A binder for this site on urease subunit gamma has to satisfy two kinds of chemistry at once. The surface is mostly helical, and its nonpolar side chains lie among arginines and aspartates. Covering the nonpolar groups is favorable, but burying a charge without a partner is costly, so each binder side chain has to suit its immediate neighbors.

The target sequence is: MRLTPSDQEKLLLSVAGMVARDRLARGVRLNHPEAVALLATWVLERARDGDASVEQLMDDGRRVLTREQLMDGIPELLDEVQVEATFPDGRKLVTLHHPVA

The starting binder is a nanobody of 115 residues: QVQLVESGGGLVQAGGSLRLSCAASGFTVSTEAMAWYRQAPGKEREWVAAILRIGGRTKYADSVKGRFTISRDNAKNTVYLQMNSLKPEDTAVYYCYVLVYRNYWGQGTQVTVSA

The two are predicted to dock like this:
Amino acid sequence: MRLTPSDQEKLLLSVAGMVARDRLARGVRLNHPEAVALLATWVLERARDGDASVEQLMDDGRRVLTREQLMDGIPELLDEVQVEATFPDGRKLVTLHHPVA
Amino acid sequence: QVQLVESGGGLVQAGGSLRLSCAASGFTVSTEAMAWYRQAPGKEREWVAAILRIGGRTKYADSVKGRFTISRDNAKNTVYLQMNSLKPEDTAVYYCYVLVYRNYWGQGTQVTVSA
Repeated sequence: MRLTPSDQEKLLLSVAGMVARDRLARGVRLNHPEAVALLATWVLERARDGDASVEQLMDDGRRVLTREQLMDGIPELLDEVQVEATFPDGRKLVTLHHPVA
Repeated sequence: QVQLVESGGGLVQAGGSLRLSCAASGFTVSTEAMAWYRQAPGKEREWVAAILRIGGRTKYADSVKGRFTISRDNAKNTVYLQMNSLKPEDTAVYYCYVLVYRNYWGQGTQVTVSA
């Protein structure tokens, strides 16, 4: 089976999210791409589970990562993370605004 | 609801051993990266050990390598920290950690190692 460019990007994002979670468990602070991947994949998994609305994910997304879990300067670089996710009732855009306080 | 409950702490003489348990509920320990941290009075919380999602690999802080072993029992949904050759500097409150929907920490279990 051959992967389209879109499929390759989704696979890379999924892997990056898994790596980011393992790095947090090791006590390693995340860089920018790792933080974005973790937040994006968190949204994708929550949307598929279907137990939260877009509004709830946007609110909950501000409590996923703390400043301590990120390298210096990374919280300030995370203005917005936008993810198009598939919910049980359709595809919707989720935007995490300032996900790290 | 995700919960982590640590147990197995106590007072032990230097050179002794303890096994800490972290009983988990609300998620499956086999599918998540999990870790142990510790915090001594007046010090910052310090990472100790992790068991990772990818390959189930284990990682340790240099200060505990060769003495501590992290493991999990999927049937009991529990993560363990076996602590051997304990030293007074291992004295701390030990916390279990996971990131599922957000960061979850246990309440901690006290380990005291007397000289």

Residues are numbered sequentially along each chain, with no antibody numbering scheme. All structures and effects on binding described here are inferred by computation, and none has been observed in an experiment. Each variant is made from, and compared with, the best design so far, called the parent. The starting nanobody has no reliably predicted position on the target, so its residues cannot be assigned contacts.

The first variant, A35L, replaces a small alanine at the end of the binder's CDR1 with a larger nonpolar side chain. It is predicted to impair binding. The placement remains uncertain, and there are no contacts to explain the result.

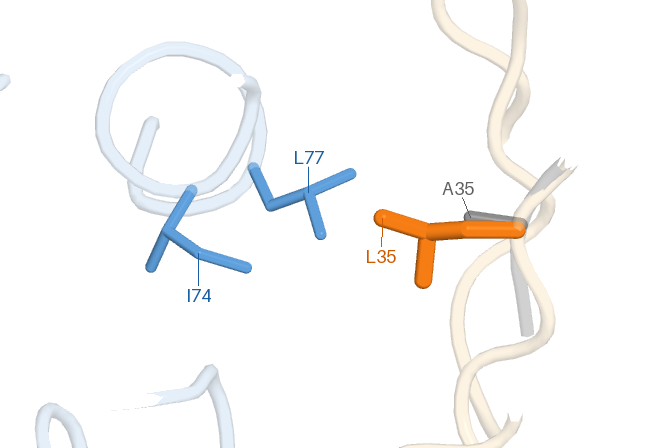
A35L near target I74 and L77, with the old binder laid onto the new pose; in the close-ups, old side chains are gray, new ones orange and target residues blue. The close-ups each come from a single predicted structure, whose polar contacts are dashed; a bond that most other predictions lack is treated as absent in the text.

R53Y/L99I/N103T exchanges a CDR2 arginine for an aromatic ring and puts two β-branched residues into CDR3. Together the substitutions are predicted to diminish binding. No dependable pose emerges, and their separate effects cannot be told apart.

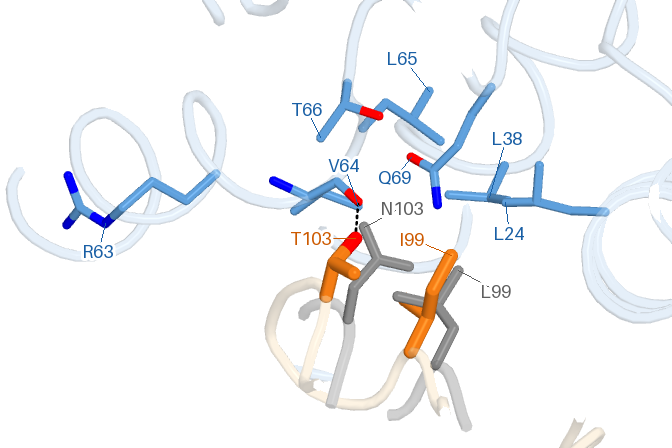
L99I and N103T, with target L24, L38, R63, V64, L65, T66 and Q69.

Y97A cuts a tyrosine at the base of CDR3 back to a methyl group, and is predicted to be damaging. The ring may offer useful nonpolar surface or support the loop, but the binding mode is too uncertain to say.

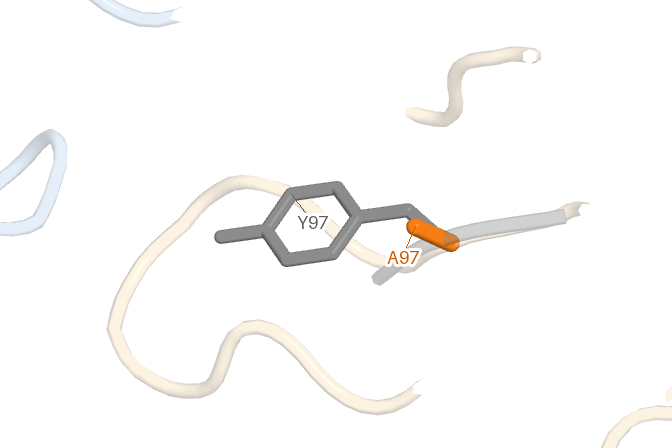
Y97A, with the old binder laid onto the new pose and no target residue near enough to draw.

R102D reverses a charge in CDR3. The prediction is for diminished binding, again without a settled placement. An aspartate might seem a natural partner for an arginine-rich site, but a salt bridge needs the two groups held close together, and nothing here establishes that geometry.

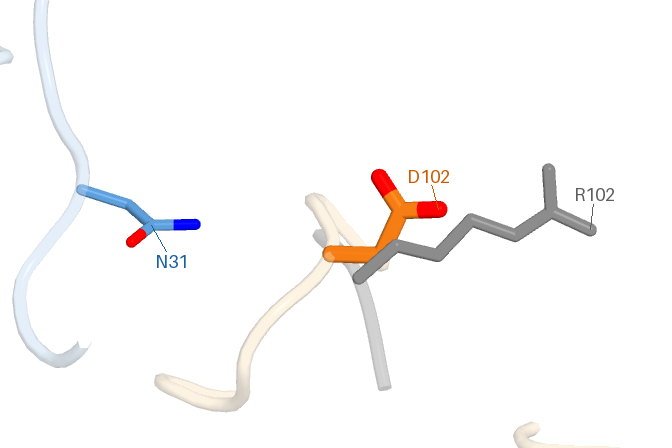
R102D and target N31, with the old binder laid onto the new pose.

A33T/R53G/Y97D touches all three loops, adding a hydroxyl to CDR1, removing a side chain from CDR2 and replacing the aromatic ring at the base of CDR3 with a carboxylate. This combination is predicted to impair binding. The model gives no firm contacts that would single out a cause.

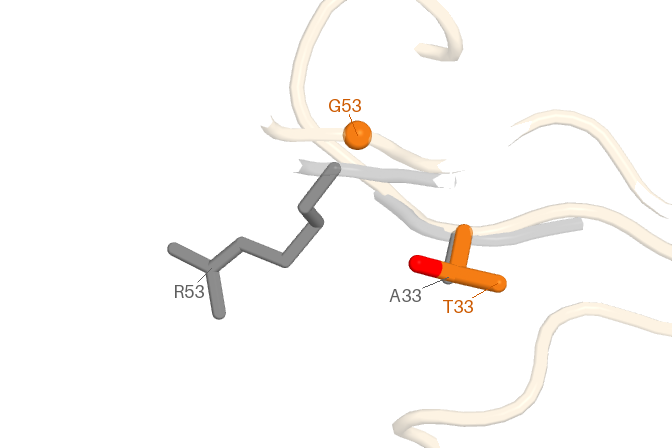
R53G and A33T, with the old binder laid onto the new pose and no target residue within drawing distance.

M34P/R53Q/N103E introduces proline into CDR1, neutralizes a charge in CDR2 and adds an acid to CDR3. The set is predicted to be damaging, and the pose stays unresolved. Position 34 usually points into a nanobody's core, where proline could disturb the strand, although this variant does not test that alone.

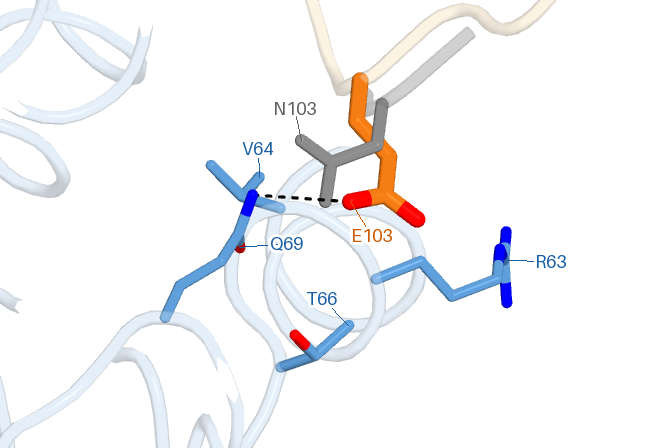
N103E, with target R63, V64, T66 and Q69.

N103Q keeps the amide of the CDR3 asparagine and extends it by one methylene. Even this conservative substitution is predicted to diminish binding. Side-chain length may matter here, but no trustworthy contacts are available to show why.

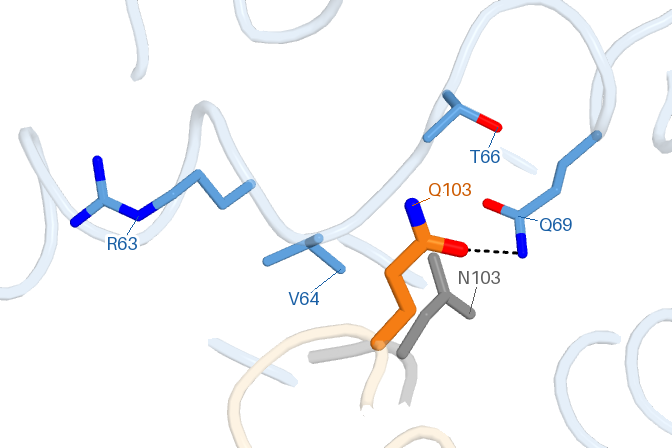
N103Q, with target R63, V64, T66 and Q69.

With L99K, a nonpolar CDR3 side chain becomes a flexible, positively charged one. Binding is predicted to be impaired. An added positive charge could be unwelcome near the target's arginines, though with the nanobody still unplaced this is only a guess.

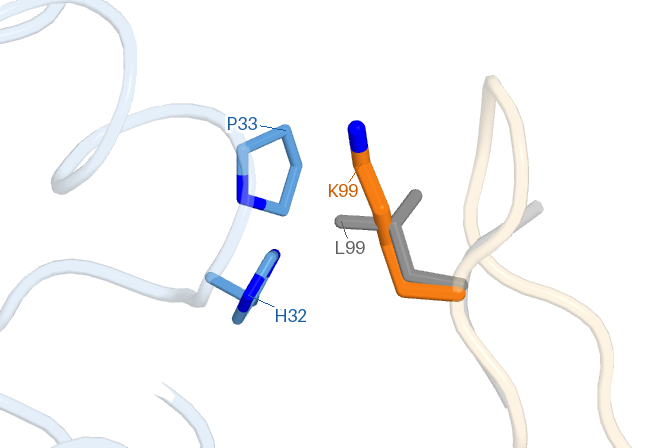
L99K and target H32 and P33, with the old binder laid onto the new pose.

R53K/V100L/N103I keeps the positive charge in CDR2, enlarges a CDR3 valine and makes position 103 nonpolar. The variant is predicted to be damaging. It too lacks a well-defined binding mode, so the result belongs to the set as a whole.

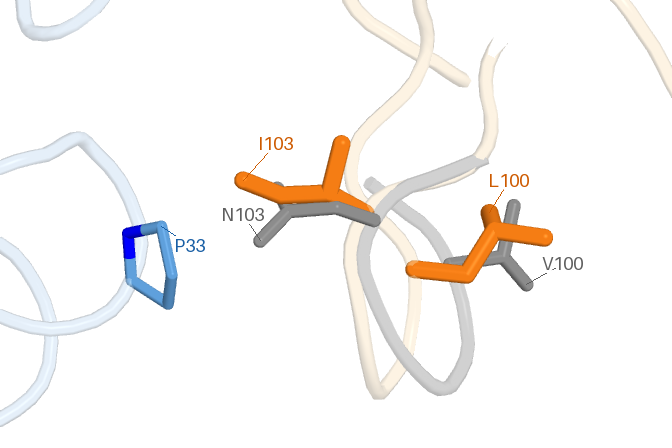
N103I and V100L near target P33, with the old binder laid onto the new pose.

N103D preserves the shape of the asparagine while trading its amide for a carboxylate, which cannot donate a hydrogen bond. The substitution is predicted to diminish binding. The uncertain pose leaves open whether the added charge or the lost donor is responsible. The starting sequence is still the parent.

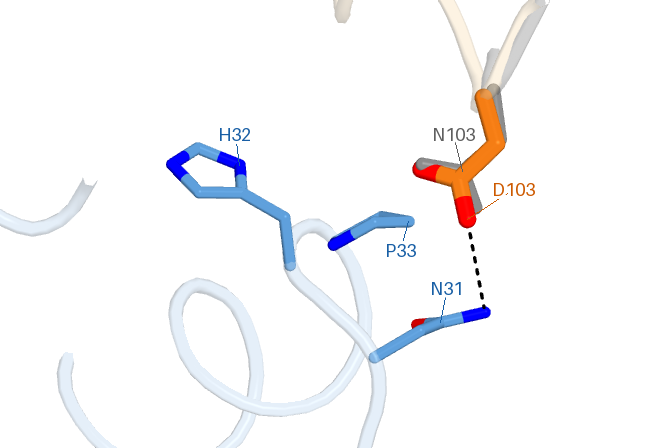
N103D and target N31, H32 and P33, with the old binder laid onto the new pose.

Y97W replaces the tyrosine at the base of CDR3, which has no assignable contacts, with a larger aromatic residue. The modelled interface improves, and this variant becomes the parent. The nanobody now takes a defined position, with its W97 resting against target L24 and A25. The broad indole probably covers this nonpolar patch better than tyrosine can, which would also fit the result with the much smaller alanine.

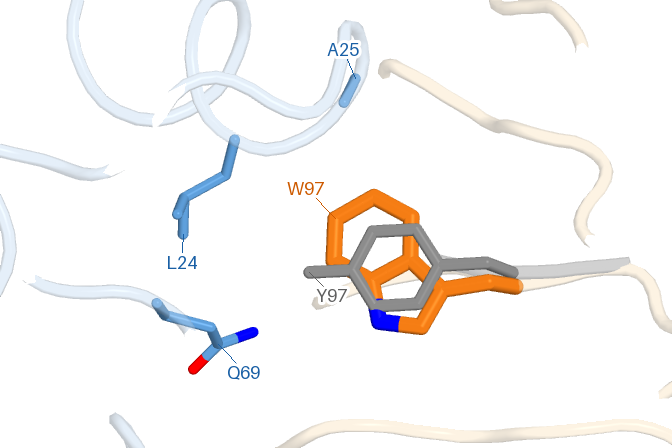
Y97W, with target L24, A25 and Q69.

R57E/Y101K/R102Y alters one CDR2 position and two in CDR3. In the parent, binder R57 has no consistent contact with the target. Binder Y101 makes a backbone hydrogen bond to target W42 and lies against R46, while binder R102 only grazes target R63. The combination is predicted to boost binding greatly, and all three substitutions are carried forward.

The new Y102 hydrogen-bonds to target D60 and packs against D60 and R63. K101 retains the contacts with W42 and R46, and E57, like the arginine before it, makes no lasting contact. Elsewhere, binder I54 loses its packing and backbone hydrogen bond with target D22. A plausible reading is that tyrosine suits an adjacent acid and base, offering a hydroxyl and a flat ring without bringing a positive charge toward R63. Because the substitutions arrive together, however, the gain cannot be assigned to any one of them.

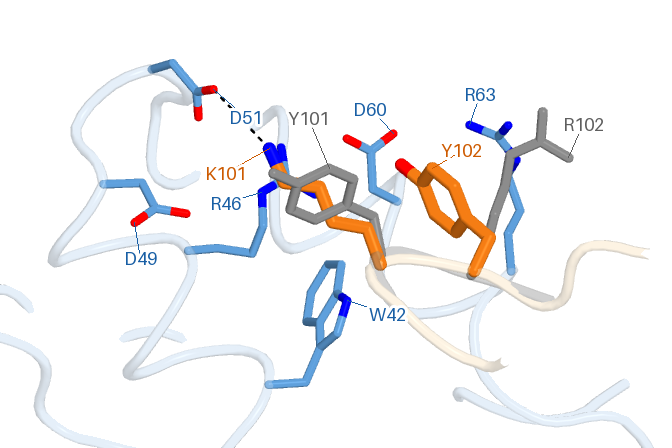
Y101K and R102Y, with target W42, R46, D49, D51, D60 and R63.

L52K/K101L/N103H changes three residues that contact the target. Binder L52, in CDR2, lies against target D22 and R26, and K101 meets W42 and R46. Binder N103 hydrogen-bonds to target Q69 and to the backbone of V64. The modelled interface deteriorates sharply, to the point that the nanobody can no longer be placed reliably. Lysine at 52 may be repelled by R26, leucine at 101 may suit its charged surroundings poorly, and histidine may miss the asparagine's hydrogen bonds. Any or all could contribute, and the parent is retained.

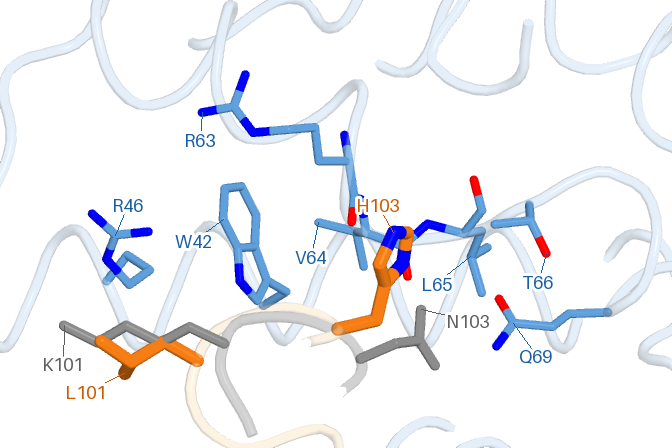
N103H and K101L, with target W42, R46, R63, V64, L65, T66 and Q69.

W97Y restores the original tyrosine in place of the tryptophan that covers target L24 and A25. It is predicted to impair binding severely, and the defined pose disappears. This single reversal shows that the substitutions at 57, 101 and 102 do not make the tryptophan dispensable in the model. The larger ring appears to anchor the whole arrangement, and W97 stays.

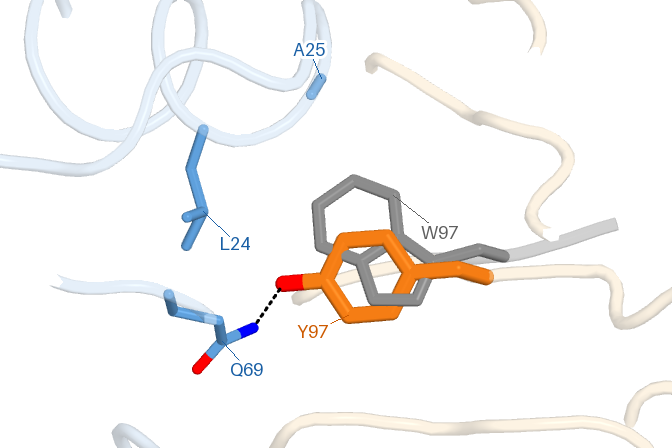
W97Y, with target L24, A25 and Q69.

R53I replaces a CDR2 arginine that makes a backbone hydrogen bond to target D22 and holds its positive charge close to target R21. The substitution is predicted to be advantageous and joins the parent. I53 keeps the backbone bond and packs against target M18, R21 and D22. Its neighbor I54 regains the backbone bond to D22 and meets V19. In CDR3, K101 comes against target D60, while L99 gives up its packing on R21.

The likely reason is that isoleucine removes a repulsion while supplying nonpolar surface for the methionine and for the aliphatic parts of the charged side chains. The earlier replacements of binder R53 came with other substitutions, in a parent without a defined pose, so they say little about this position by itself.

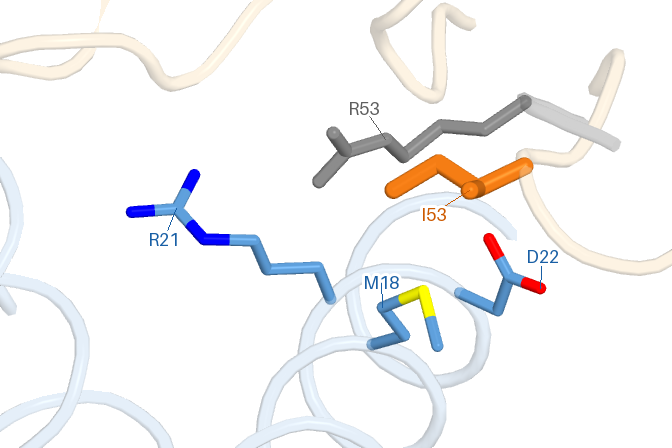
R53I, with target M18, R21 and D22.

L99I moves the branch point of a CDR3 side chain that packs against target L38, at a position that also makes a backbone hydrogen bond to R21. It is predicted to be tolerated, with essentially no change in binding. I99 preserves the hydrogen bond and contacts target L24 instead of L38, so one nonpolar contact seems to compensate for another. The parent keeps its leucine.

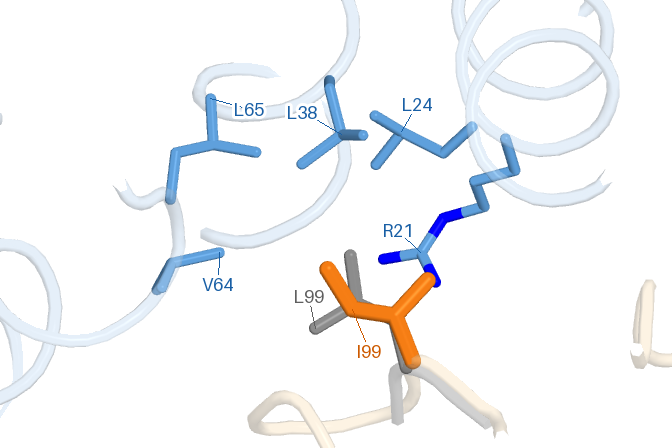
L99I, with target R21, L24, L38, V64 and L65.

The best design overall is R53I/R57E/Y97W/Y101K/R102Y. It has a confidently modelled interface and is predicted to bind far better than the starting nanobody.

Its sequence is: QVQLVESGGGLVQAGGSLRLSCAASGFTVSTEAMAWYRQAPGKEREWVAAILIIGGETKYADSVKGRFTISRDNAKNTVYLQMNSLKPEDTAVYYCWVLVKYNYWGQGTQVTVSA

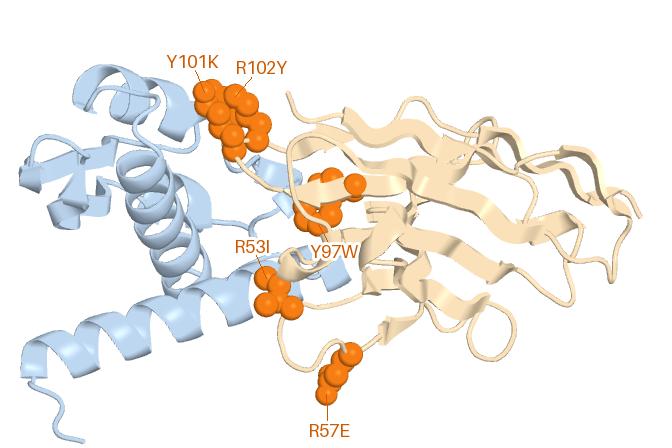
The whole final complex, with the target pale blue, the binder pale orange and the side chains that differ from the start shown as orange spheres.

The predictions favor a binder that covers the target's nonpolar patches and surrounds them with well-placed hydrogen bonds. The clearest requirement is a large aromatic side chain, tryptophan at binder position 97, over target L24 and A25. Position 53 favors the nonpolar isoleucine against target M18, R21 and D22, and position 99 accepts leucine or isoleucine. Backbone hydrogen bonds link binder positions 53 and 54 to D22 and position 99 to R21. Binder W47, A50, L52 and K59 complete the contact around target A25 and R26, although none is tested alone.

On the more polar side, the favored design pairs binder K101 with target D60 in a salt bridge, despite the nearby positive charge of R46, and keeps the backbone bond to W42. Binder Y102 packs against and hydrogen-bonds to both D60 and R63. Asparagine at 103 reaches target Q69 and the V64 backbone, and no variant replacing it is predicted to do better. The predictions argue against a smaller side chain at 97, arginine at 53 beside target R21, and replacing L52, K101 and N103 together with lysine, leucine and histidine.